The binder, an antibody Fv, covers a patch of β-strands and adjoining loops where exposed hydrophobic side chains lie among charged ones. This surface belongs to the molybdopterin synthase sulfur carrier subunit from Thermoproteaceae.

Target sequence: MKIRVKFLATLYDLTGVMKTELEVPQGITVKSLIDILNEKFPKLKSELLEEGNQLKPMYNILVNGRAVEWLKGLDTELKEGDEVVFIPPAAGG

Starting design: VH: EVQLVQSGAEVKKPGASVKVSCKASGYDFTTSWIHWVRQAPGQGLEWIGGILLLVDLEKYRQKFQGRVTMTADTSTSTVYMELSSLRSEDTAVYYCAREGFGFPYRGPDSGFDVWGQGTLVTVSS VL: DVQVTQSPSSLSASVGDRVTITCRSSQSLLASKGKNILSWYLHKPGKAPQLLIYEASKRASGVPDRFSGSGSGTDFTLTISSLQPEDFATYYCMQSLEWPLTFGQGTKVEIK

In silico complex, binder last:
């Protein structure tokens, strides 16, 4: 299935891309997506996650504009055509 | 004070388009969802769609897909909803509303805390 | 689409009465951290809707104590403990867990 990924602010600096589209297995979670992205963009996972595979404080991940903290966290399942946005702490208002 | 202020009432003929504005003030409107909701005479509230500007994301109810467009002008802090191919059934009061209490990227748990005053759109022959 | 259904569609009550309105969802609205993604609104003719309750049970700023929300999963209740003259209005629940966002059909509360 195809999903779109965006990296804002310092995450764009880390990855070198603002946007990318990926072909991923059907029904993967946000956690699995981070693993796949880390193969493509080394150091991304350690930038996003702290010990115990939890999202670092003040980082946000949006699935179709909804922060995963208010969905199922990193266990949020993805669907065809979903948009996932990674937002570092400095992007908040 | 946080406010959403909408444009004035419109009278349209079937087949025309209408563009309703919603000017936000008192907060950073680019980091919160702004939604559009309508109420036709004698009917309940109906969600039309919403926009989240910072991530350039729009969501529309399926029945409006292809007829509704949401845009914004960040220099004036204004969101627009344009509904095309108007029918008499589109006669309603149209509201814009903020989700999330002004917190950036606040999840869906927070409801619509600030509403515009409403815009009556009348579609008649 | 997630459907939410209110009951009753209308009711008549007197000032001072306890009023309950139910909202039932076609699927669970329970999200992470034990939060239920349901909100309640008050709507009077000629005025914008007003948020009463969010997260199923939390009162919005400025909402009187007589309004309370309860429930979890698929079954939710709005309670007005002692109806006041200004409470005659139409009440709506809304789920915002899933796209598209959906409102209940409304409950009109009328004076007896």
């Amino acid at each position: 299935m195809k999903i779109r990924v965006k990296f804002l602010a310092t995450l764009y600096d880390l990855t070198g891309v603002m946007k990318t589209e990926l072909e991923v297995p059907q029904g993967i979670t946000v956690k699995s997506l981070i693993d796949i992205l880390n193969e493509k963009f080394p150091k991304l996972k350690s930038e996003l996650l702290e010990e115990g595979n939890q999202l670092k404080p003040m980082y946000n991940i949006l699935v179709n504009g909804r922060a995963v903290e208010w969905l199922k966290g990193l266990d949020t399942e993805l669907k065809e055509g979903d948009e996932v946005v990674f937002i570092p702490p400095a992007a908040g208002g | 004070e946080v406010q959403l202020v909408q444009s004035g009432a419109e009278v349209k003929k079937p087949g025309a388009s209408v563009k309703v504005s919603c000017k936000a003030s008192g907060y950073d409107f680019t980091t919160s969802w702004i939604h559009w909701v309508r109420q036709a005479p004698g009917q309940g509230l109906e969600w039309i769609g919403g926009i989240l500007l910072l991530v350039d994301l729009e969501k529309y109810r399926q029945k409006f897909q292809g007829r509704v467009t949401m845009t914004a002008d960040t220099s004036t802090s204004t969101v627009y909803m344009e509904l095309s191919s108007l029918r008499s059934e589109d006669t309603a009061v149209y509201y814009c509303a903020r989700e999330g209490f002004g917190f950036p990227y606040r999840g869906p748990d927070s409801g619509f805390d600030v509403w515009g005053q409403g815009t009556l759109v009348t579609v008649s022959s | 689409d997630v459907q939410v259904t209110q009951s009753p569609s209308s009711l008549s009550a007197s000032v001072g009465d306890r009023v309950t309105i139910t909202c039932r969802s076609s699927q669970s609205l329970l999200a992470s951290k034990g939060k239920n993604i349901l909100s309640w609104y008050l709507h009077k003719p000629g005025k914008a809707p007003q948020l009463l309750i969010y997260e199923a049970s939390k009162r919005a700023s400025g909402v009187p104590d007589r309004f309370s929300g309860s429930g979890s999963g698929t079954d939710f209740t709005l309670t007005i403990s002692s109806l006041q003259p200004e409470d005659f209005a139409t009440y709506y629940c809304m789920q915002s867990l899933e796209w598209p966002l959906t409102f209940g059909q409304g409950t009109k509360v009328e004076i007896k």

All structures and binding effects here are model predictions, and experiments might show something different. Residues are numbered sequentially along each chain, without an antibody numbering scheme. Each round mutates the baseline, meaning the best design so far.

## Round 1: CDR-H2 and CDR-H3

Q: What do heavy-chain Val55→Met and Gly107→His do together?

A: Predicted binding is about the same, so the baseline stays. Met55 keeps the backbone hydrogen bond to target Lys6 and extends its packing from target Val85 to Leu8, Leu62 and Ile87. However, His107 finds no steady partner and heavy-chain Pro108 loses target Arg66, which may offset the gain.

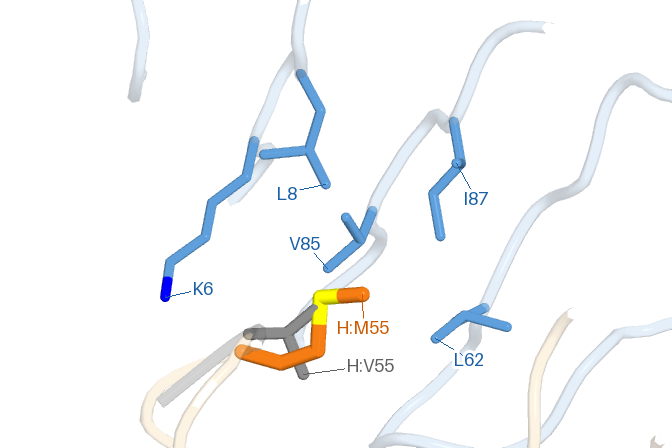
Heavy-chain Val55→Met, with the old side chain gray, the new one orange, and target Lys6, Leu8, Leu62, Val85 and Ile87 blue. Here and below, any dashes link polar atoms that lie close in one sampled model; only those that persist from model to model count as bonds in the text.

## Round 2: CDR-H3

Q: How does heavy-chain Tyr105→Asp fare?

A: It scores about level with the baseline and is not kept. Tyrosine rests against target Leu62 and Ile87, whereas aspartate makes no lasting contact, and heavy-chain Pro108 leaves target Arg66. These contacts appear to contribute little.

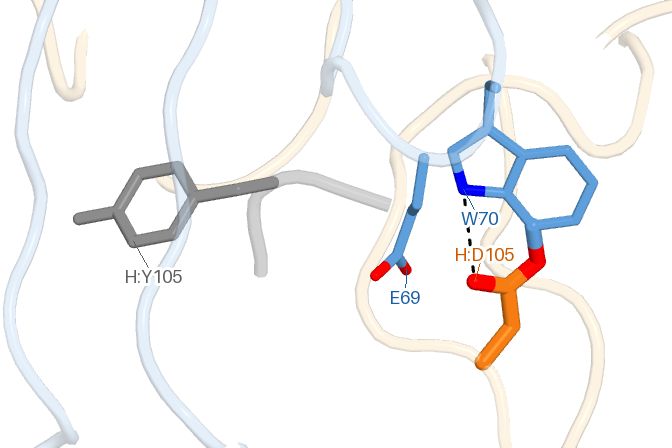
Heavy-chain Tyr105→Asp with target Glu69 and Trp70, the old binder overlaid on the new pose.

## Round 3: CDR-H2 and CDR-H3

Q: What follows from heavy-chain Val55→Asn with Gly107→Ile?

A: The pair is predicted to weaken binding greatly and is dropped. In the baseline, Val55 lies against target Val85 and Gly107 grazes target Trp70. The variant has no reliable pose to compare. Polar asparagine may suit the hydrophobic strand poorly, or branched isoleucine may strain the loop, but neither effect is isolated.

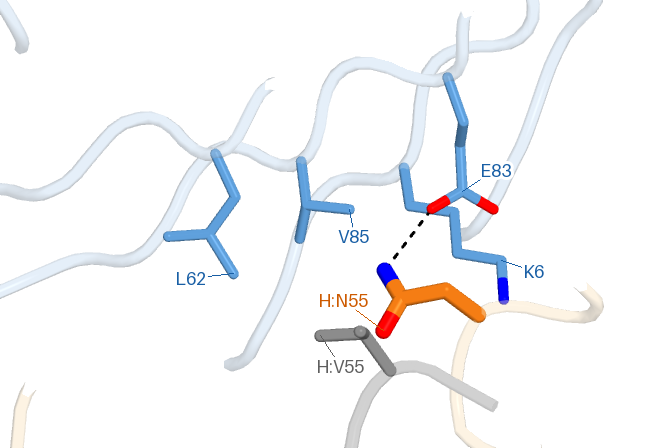
Heavy-chain Val55→Asn with target Lys6, Leu62, Glu83 and Val85.

## Round 4: CDR-H2

Q: What is the effect of heavy-chain Leu57→Gln?

A: The modelled interaction hardly changes, and leucine stays. Both side chains lie against target Asn64, so that contact seems to tolerate a flexible polar partner. Elsewhere, light-chain Ala31 gains target Leu71 while heavy-chain Pro108 loses target Arg66.

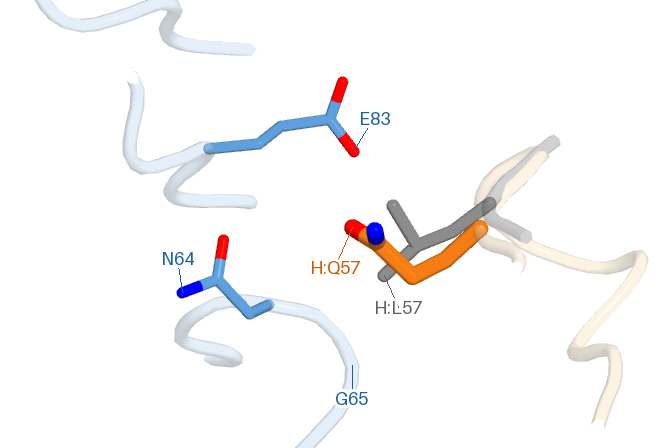
Heavy-chain Leu57→Gln beside target Asn64, Gly65 and Glu83.

## Round 5: CDR-H3

Q: How does heavy-chain Tyr105→Met compare with the baseline?

A: The two are roughly tied by the score, so tyrosine remains. Methionine covers the same hydrophobic target residues, Leu62 and Ile87, without needing an aromatic ring.

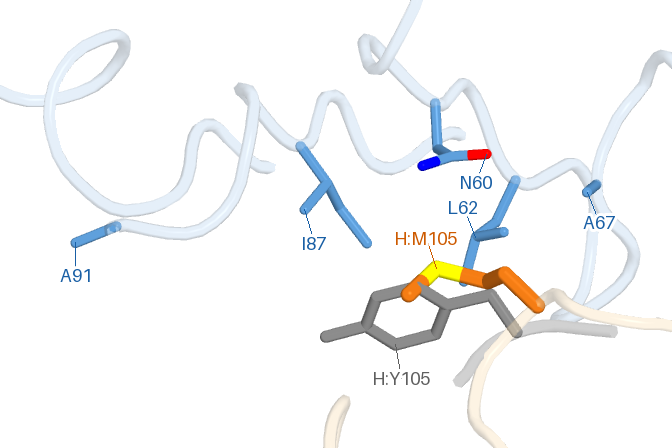
Heavy-chain Tyr105→Met with target Asn60, Leu62, Ala67 and Ile87.

## Round 6: CDR-H3

Q: What happens with heavy-chain Pro108→Ile?

A: Predicted binding holds steady, and the mutation is set aside. Proline touches target Arg66, while isoleucine meets target Trp70 instead. Heavy-chain Asp109 loses that tryptophan and light-chain Ala31 gains target Leu71, in what looks like an even exchange.

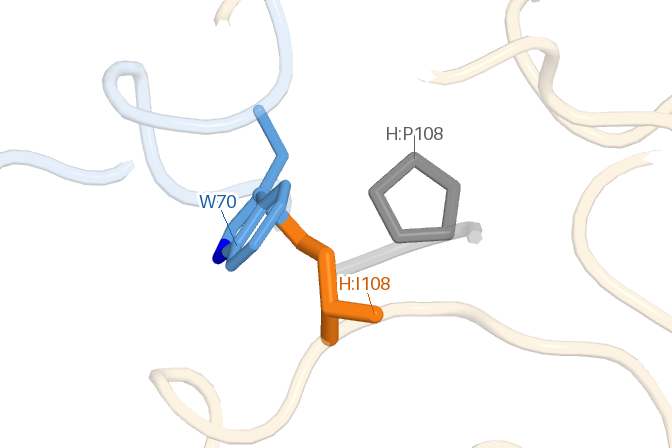
Heavy-chain Pro108→Ile near target Trp70, the old binder overlaid on the new pose.

## Round 7: CDR-L1 and CDR-L3

Q: What do light-chain Ser32→Gln and Leu101→Val do together?

A: They leave predicted binding much as it is, and neither is kept. Ser32 hydrogen-bonds to the backbone of target Glu69 and Leu71. The longer glutamine bonds to the backbone of target Gly73 and leans on Lys72, plausibly an equivalent hold on the same loop. Light-chain position 101 only brushes target Arg66 either way.

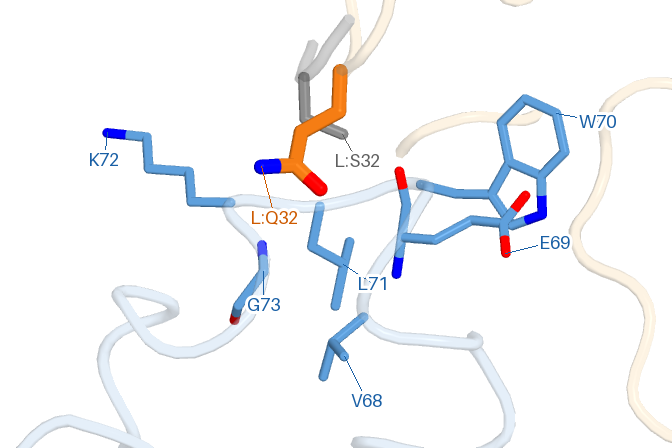
Light-chain Ser32→Gln along the target loop from Val68 to Gly73.

## Round 8: CDR-H3

Q: How does heavy-chain Asp109→Ile fare?

A: It is predicted to boost binding and joins the baseline. Aspartate lies against target Trp70 and isoleucine only skims it, so direct contact does not explain the gain. Elsewhere, heavy-chain Arg106 reaches target Met58 and light-chain Ala31 and Leu97 reach target Leu71, although heavy-chain Pro108 loses target Arg66. Removing the charge may let the surrounding loops settle more favorably.

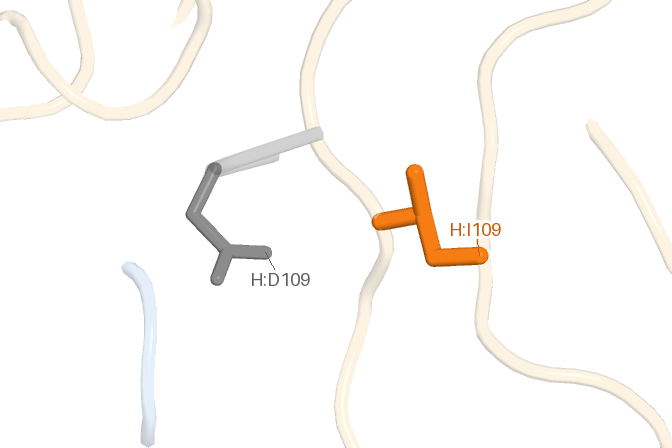
Heavy-chain Asp109→Ile, the old binder overlaid on the new pose, with no target residue close enough to draw.

## Round 9: CDR-H2 and CDR-L1

Q: What comes of heavy-chain Leu54→Trp with light-chain Ala31→Tyr?

A: The modelled interaction gets far weaker, so both are discarded. Leu54 sits at the fringe of target Leu8 and Ile87, and Ala31 fits against target Trp70 and Leu71. The variant cannot be placed with confidence. Crowding by one or both large rings is a reasonable guess.

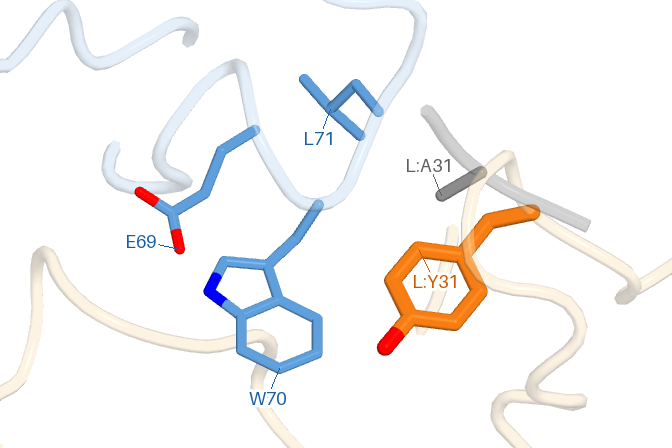
Light-chain Ala31→Tyr with target Glu69, Trp70 and Leu71.

## Round 10: CDR-H3

Q: What is the effect of heavy-chain Tyr105→Phe?

A: The score barely moves, and the baseline stands. Tyr105 has no steady target contact in this baseline, and phenylalanine only grazes target Asn60. Heavy-chain Lys59 and Arg106 lose target Asn64 and Met58, respectively, at no evident cost.

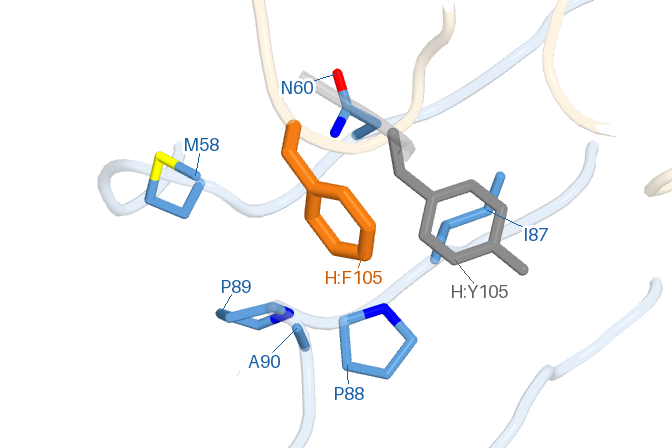
Heavy-chain Tyr105→Phe with target Met58, Asn60 and Ile87 through Ala90.

## Round 11: CDR-L3

Q: What happens with light-chain Leu97→Met?

A: This mutation is predicted to strengthen binding and is carried forward. Both residues contact target Leu71, but unbranched methionine may mold to it more easily. Heavy-chain Tyr105 also gains target Ala90 as heavy-chain Arg106 loses target Met58, so part of the benefit could be indirect.

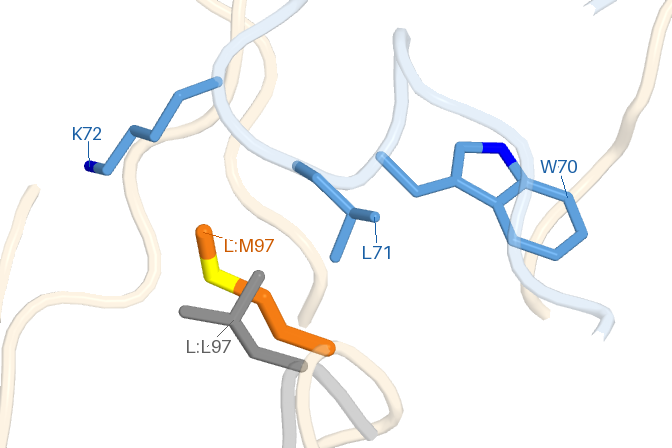
Light-chain Leu97→Met beside target Trp70, Leu71 and Lys72.

## Round 12: CDR-H2

Q: How does heavy-chain Leu57→His compare with the baseline?

A: It is inferior by the score and is dropped. Histidine keeps the contact with target Asn64 and adds a hydrogen bond to the backbone of target Gly65. That bond may not repay the cost of fitting a rigid polar ring where flexible glutamine is tolerated.

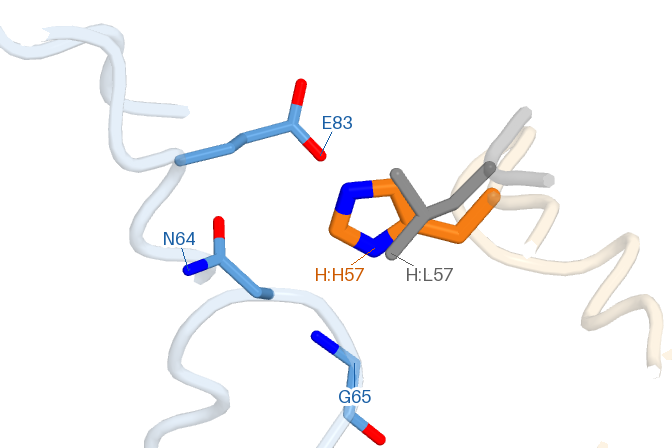
Heavy-chain Leu57→His with target Asn64, Gly65 and Glu83.

## Round 13: CDR-L1

Q: What does light-chain Leu30→Val do?

A: Computed binding is essentially unchanged, so leucine stays. Both residues hydrogen-bond to target Lys72 through their own backbone, which probably explains why shortening the side chain matters little.

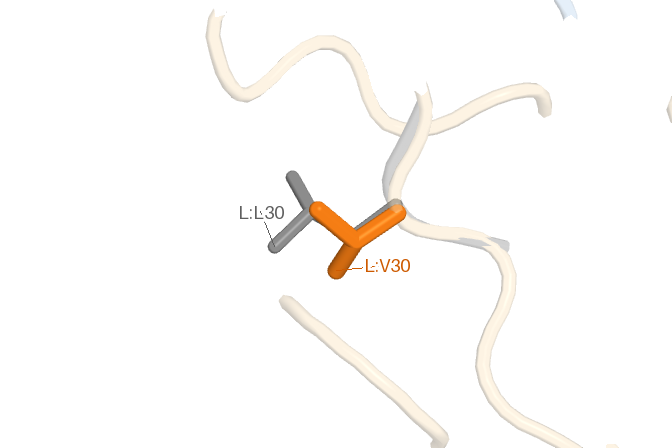
Light-chain Leu30→Val, with no target residue near enough to be shown.

## Round 14: CDR-H2 and CDR-H3

Q: What follows from heavy-chain Leu57→Met with Phe101→Ile?

A: The modelled interaction gets stronger, and both enter the baseline. Met57 keeps target Asn64 and extends to Gly65 and Glu83, a reach that suits its long, flexible chain. Ile101 gives up phenylalanine's contact with target Trp70, instead touching target Leu62 and bonding through its backbone to target Asn60. Heavy-chain Tyr105 loses target Ala90. Neither mutation can be credited alone.

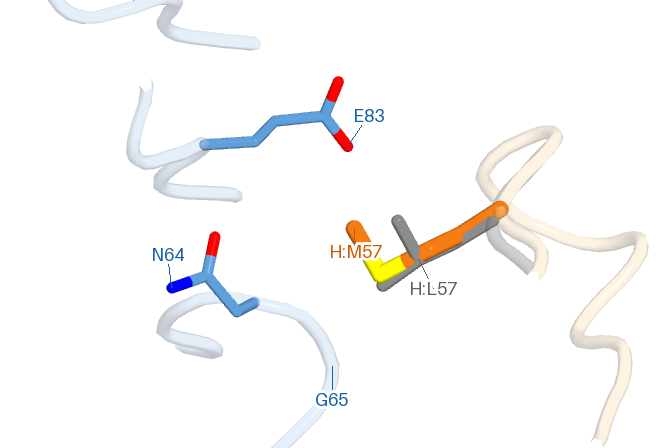
Heavy-chain Leu57→Met beside target Asn64, Gly65 and Glu83.

## Round 15: CDR-L3

Q: How does light-chain Leu101→Phe fare?

A: It is predicted to diminish binding and is not kept. Leucine scarcely reaches target Arg66, whereas phenylalanine presses against it. That arginine already forms a salt bridge with heavy-chain Glu99 and a hydrogen bond with the backbone of light-chain Ser96, so the ring may crowd a well-occupied site.

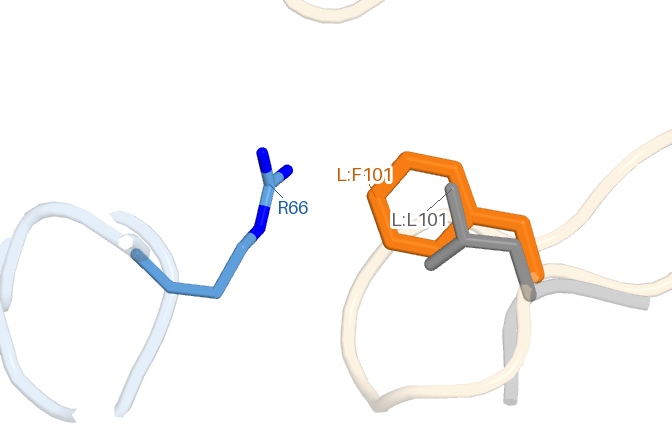
Light-chain Leu101→Phe next to target Arg66.

## Round 16: CDR-H2

Q: What is the effect of heavy-chain Asp56→Glu?

A: Predicted binding stays about level, and aspartate remains. It makes only slight contact with target Lys6, while the longer glutamate forms a salt bridge with target Lys19. Surface salt bridges often add little because water competes for both charges, which may apply here.

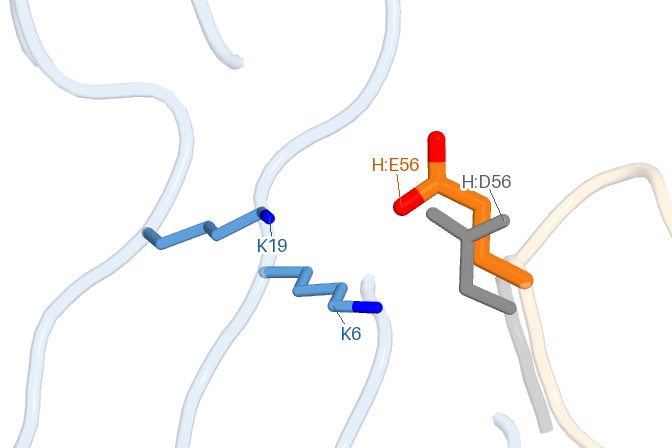
Heavy-chain Asp56→Glu with target Lys6 and Lys19.

## Round 17: CDR-L1

Q: What do light-chain Ser32→Leu and Lys33→Asn do together?

A: They are predicted to weaken binding sharply, and the baseline stands. Leu32 touches target Lys72 but loses serine's hydrogen bonds to target Glu69 and Leu71, and Asn33 loses the salt bridge to Glu69. The pose shifts: light-chain Leu30 and Ala31 part from target Lys72 and Leu71, and target Trp70 trades heavy-chain Ser110 for light-chain Lys35. The lost polar bonds probably position this loop, though the mutations are not tested separately.

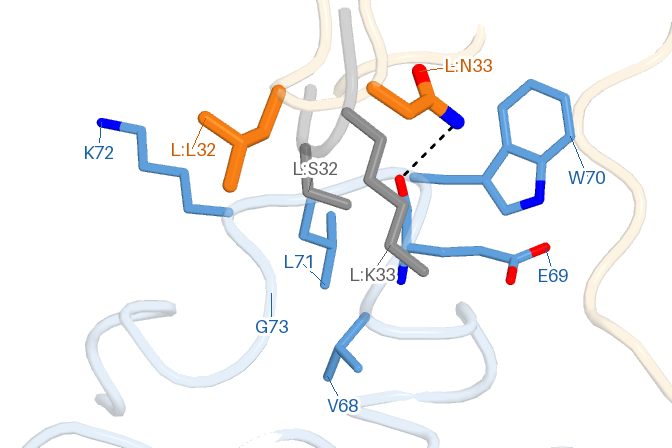
Light-chain Ser32→Leu and Lys33→Asn along target Val68 to Gly73.

## Round 18: CDR-H3 and CDR-L1

Q: What comes of heavy-chain Ile101→Glu with light-chain Ser32→Asp?

A: The variant is comparable by the score and is not adopted. Glu101 loses target Asn60 and Leu62, though heavy-chain Phe103 gains packing against Asn60. Asp32 loses the hydrogen bond to target Glu69 but keeps the backbone bond to Leu71 and touches Glu69, Lys72 and Gly73. Light-chain Lys35 loses its salt bridge to target Glu69. Gains and losses may cancel.

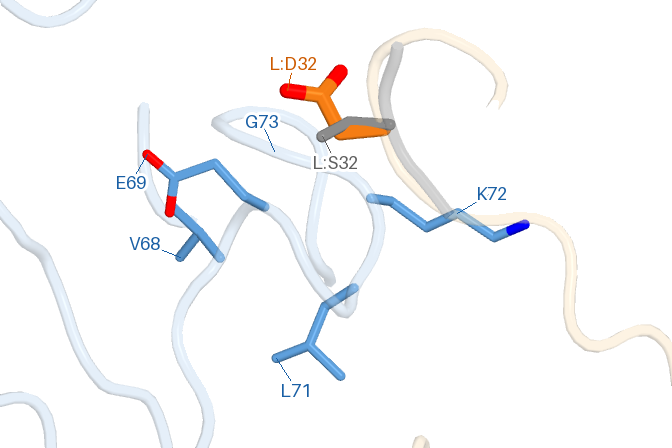
Light-chain Ser32→Asp with target Val68, Glu69, Leu71, Lys72 and Gly73.

## The resulting design

The best design is the Round 14 baseline, far superior to the start by the score and with a confidently predicted interface. It carries heavy-chain Leu57→Met, Phe101→Ile and Asp109→Ile, plus light-chain Leu97→Met.

Final design: VH: EVQLVQSGAEVKKPGASVKVSCKASGYDFTTSWIHWVRQAPGQGLEWIGGILLLVDMEKYRQKFQGRVTMTADTSTSTVYMELSSLRSEDTAVYYCAREGIGFPYRGPISGFDVWGQGTLVTVSS VL: DVQVTQSPSSLSASVGDRVTITCRSSQSLLASKGKNILSWYLHKPGKAPQLLIYEASKRASGVPDRFSGSGSGTDFTLTISSLQPEDFATYYCMQSMEWPLTFGQGTKVEIK

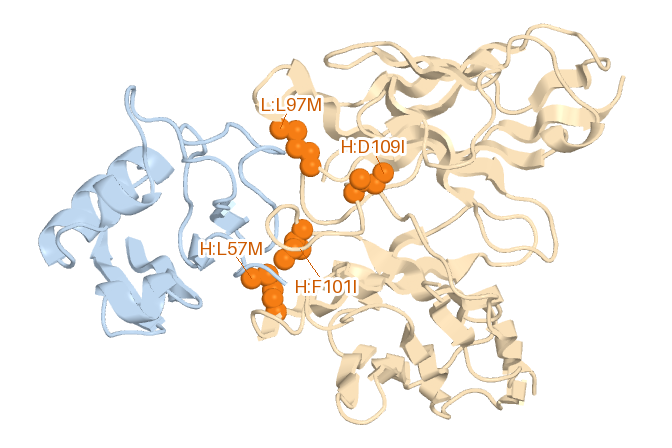
The final complex, with the target pale blue, the binder pale orange and side chains that differ from the start as orange spheres.

## What this target wants

The predictions favor a polar grip on the target's Glu69 to Lys72 loop, backed by hydrophobic packing. Light-chain Lys33 and Lys35 pair with Glu69, light-chain Ser32 bonds to the loop's backbone, and light-chain Ala31, Ile37 and Met97 cover Trp70 and Leu71. Polar glutamine and aspartate also pass at light-chain 32, in paired mutations that retain Lys33.

Target Asn64 to Arg66 are held by heavy-chain Trp33 and Glu99 and light-chain Ser96 and Trp99, none of them varied here. Heavy-chain Leu54, Val55, Ile101 and Pro104 cover the target's hydrophobic strands. The models favor a flexible side chain at heavy-chain 57, methionine at light-chain 97 and isoleucine over aspartate at heavy-chain 109, while heavy-chain 105 is permissive.

They disfavor histidine at heavy-chain 57 and phenylalanine at light-chain 101, despite the added contacts. The largest predicted losses come from pairs: large aromatics at heavy-chain 54 and light-chain 31, heavy-chain Asn55 with Ile107, and removal of the polar bonds at light-chain 32 and 33.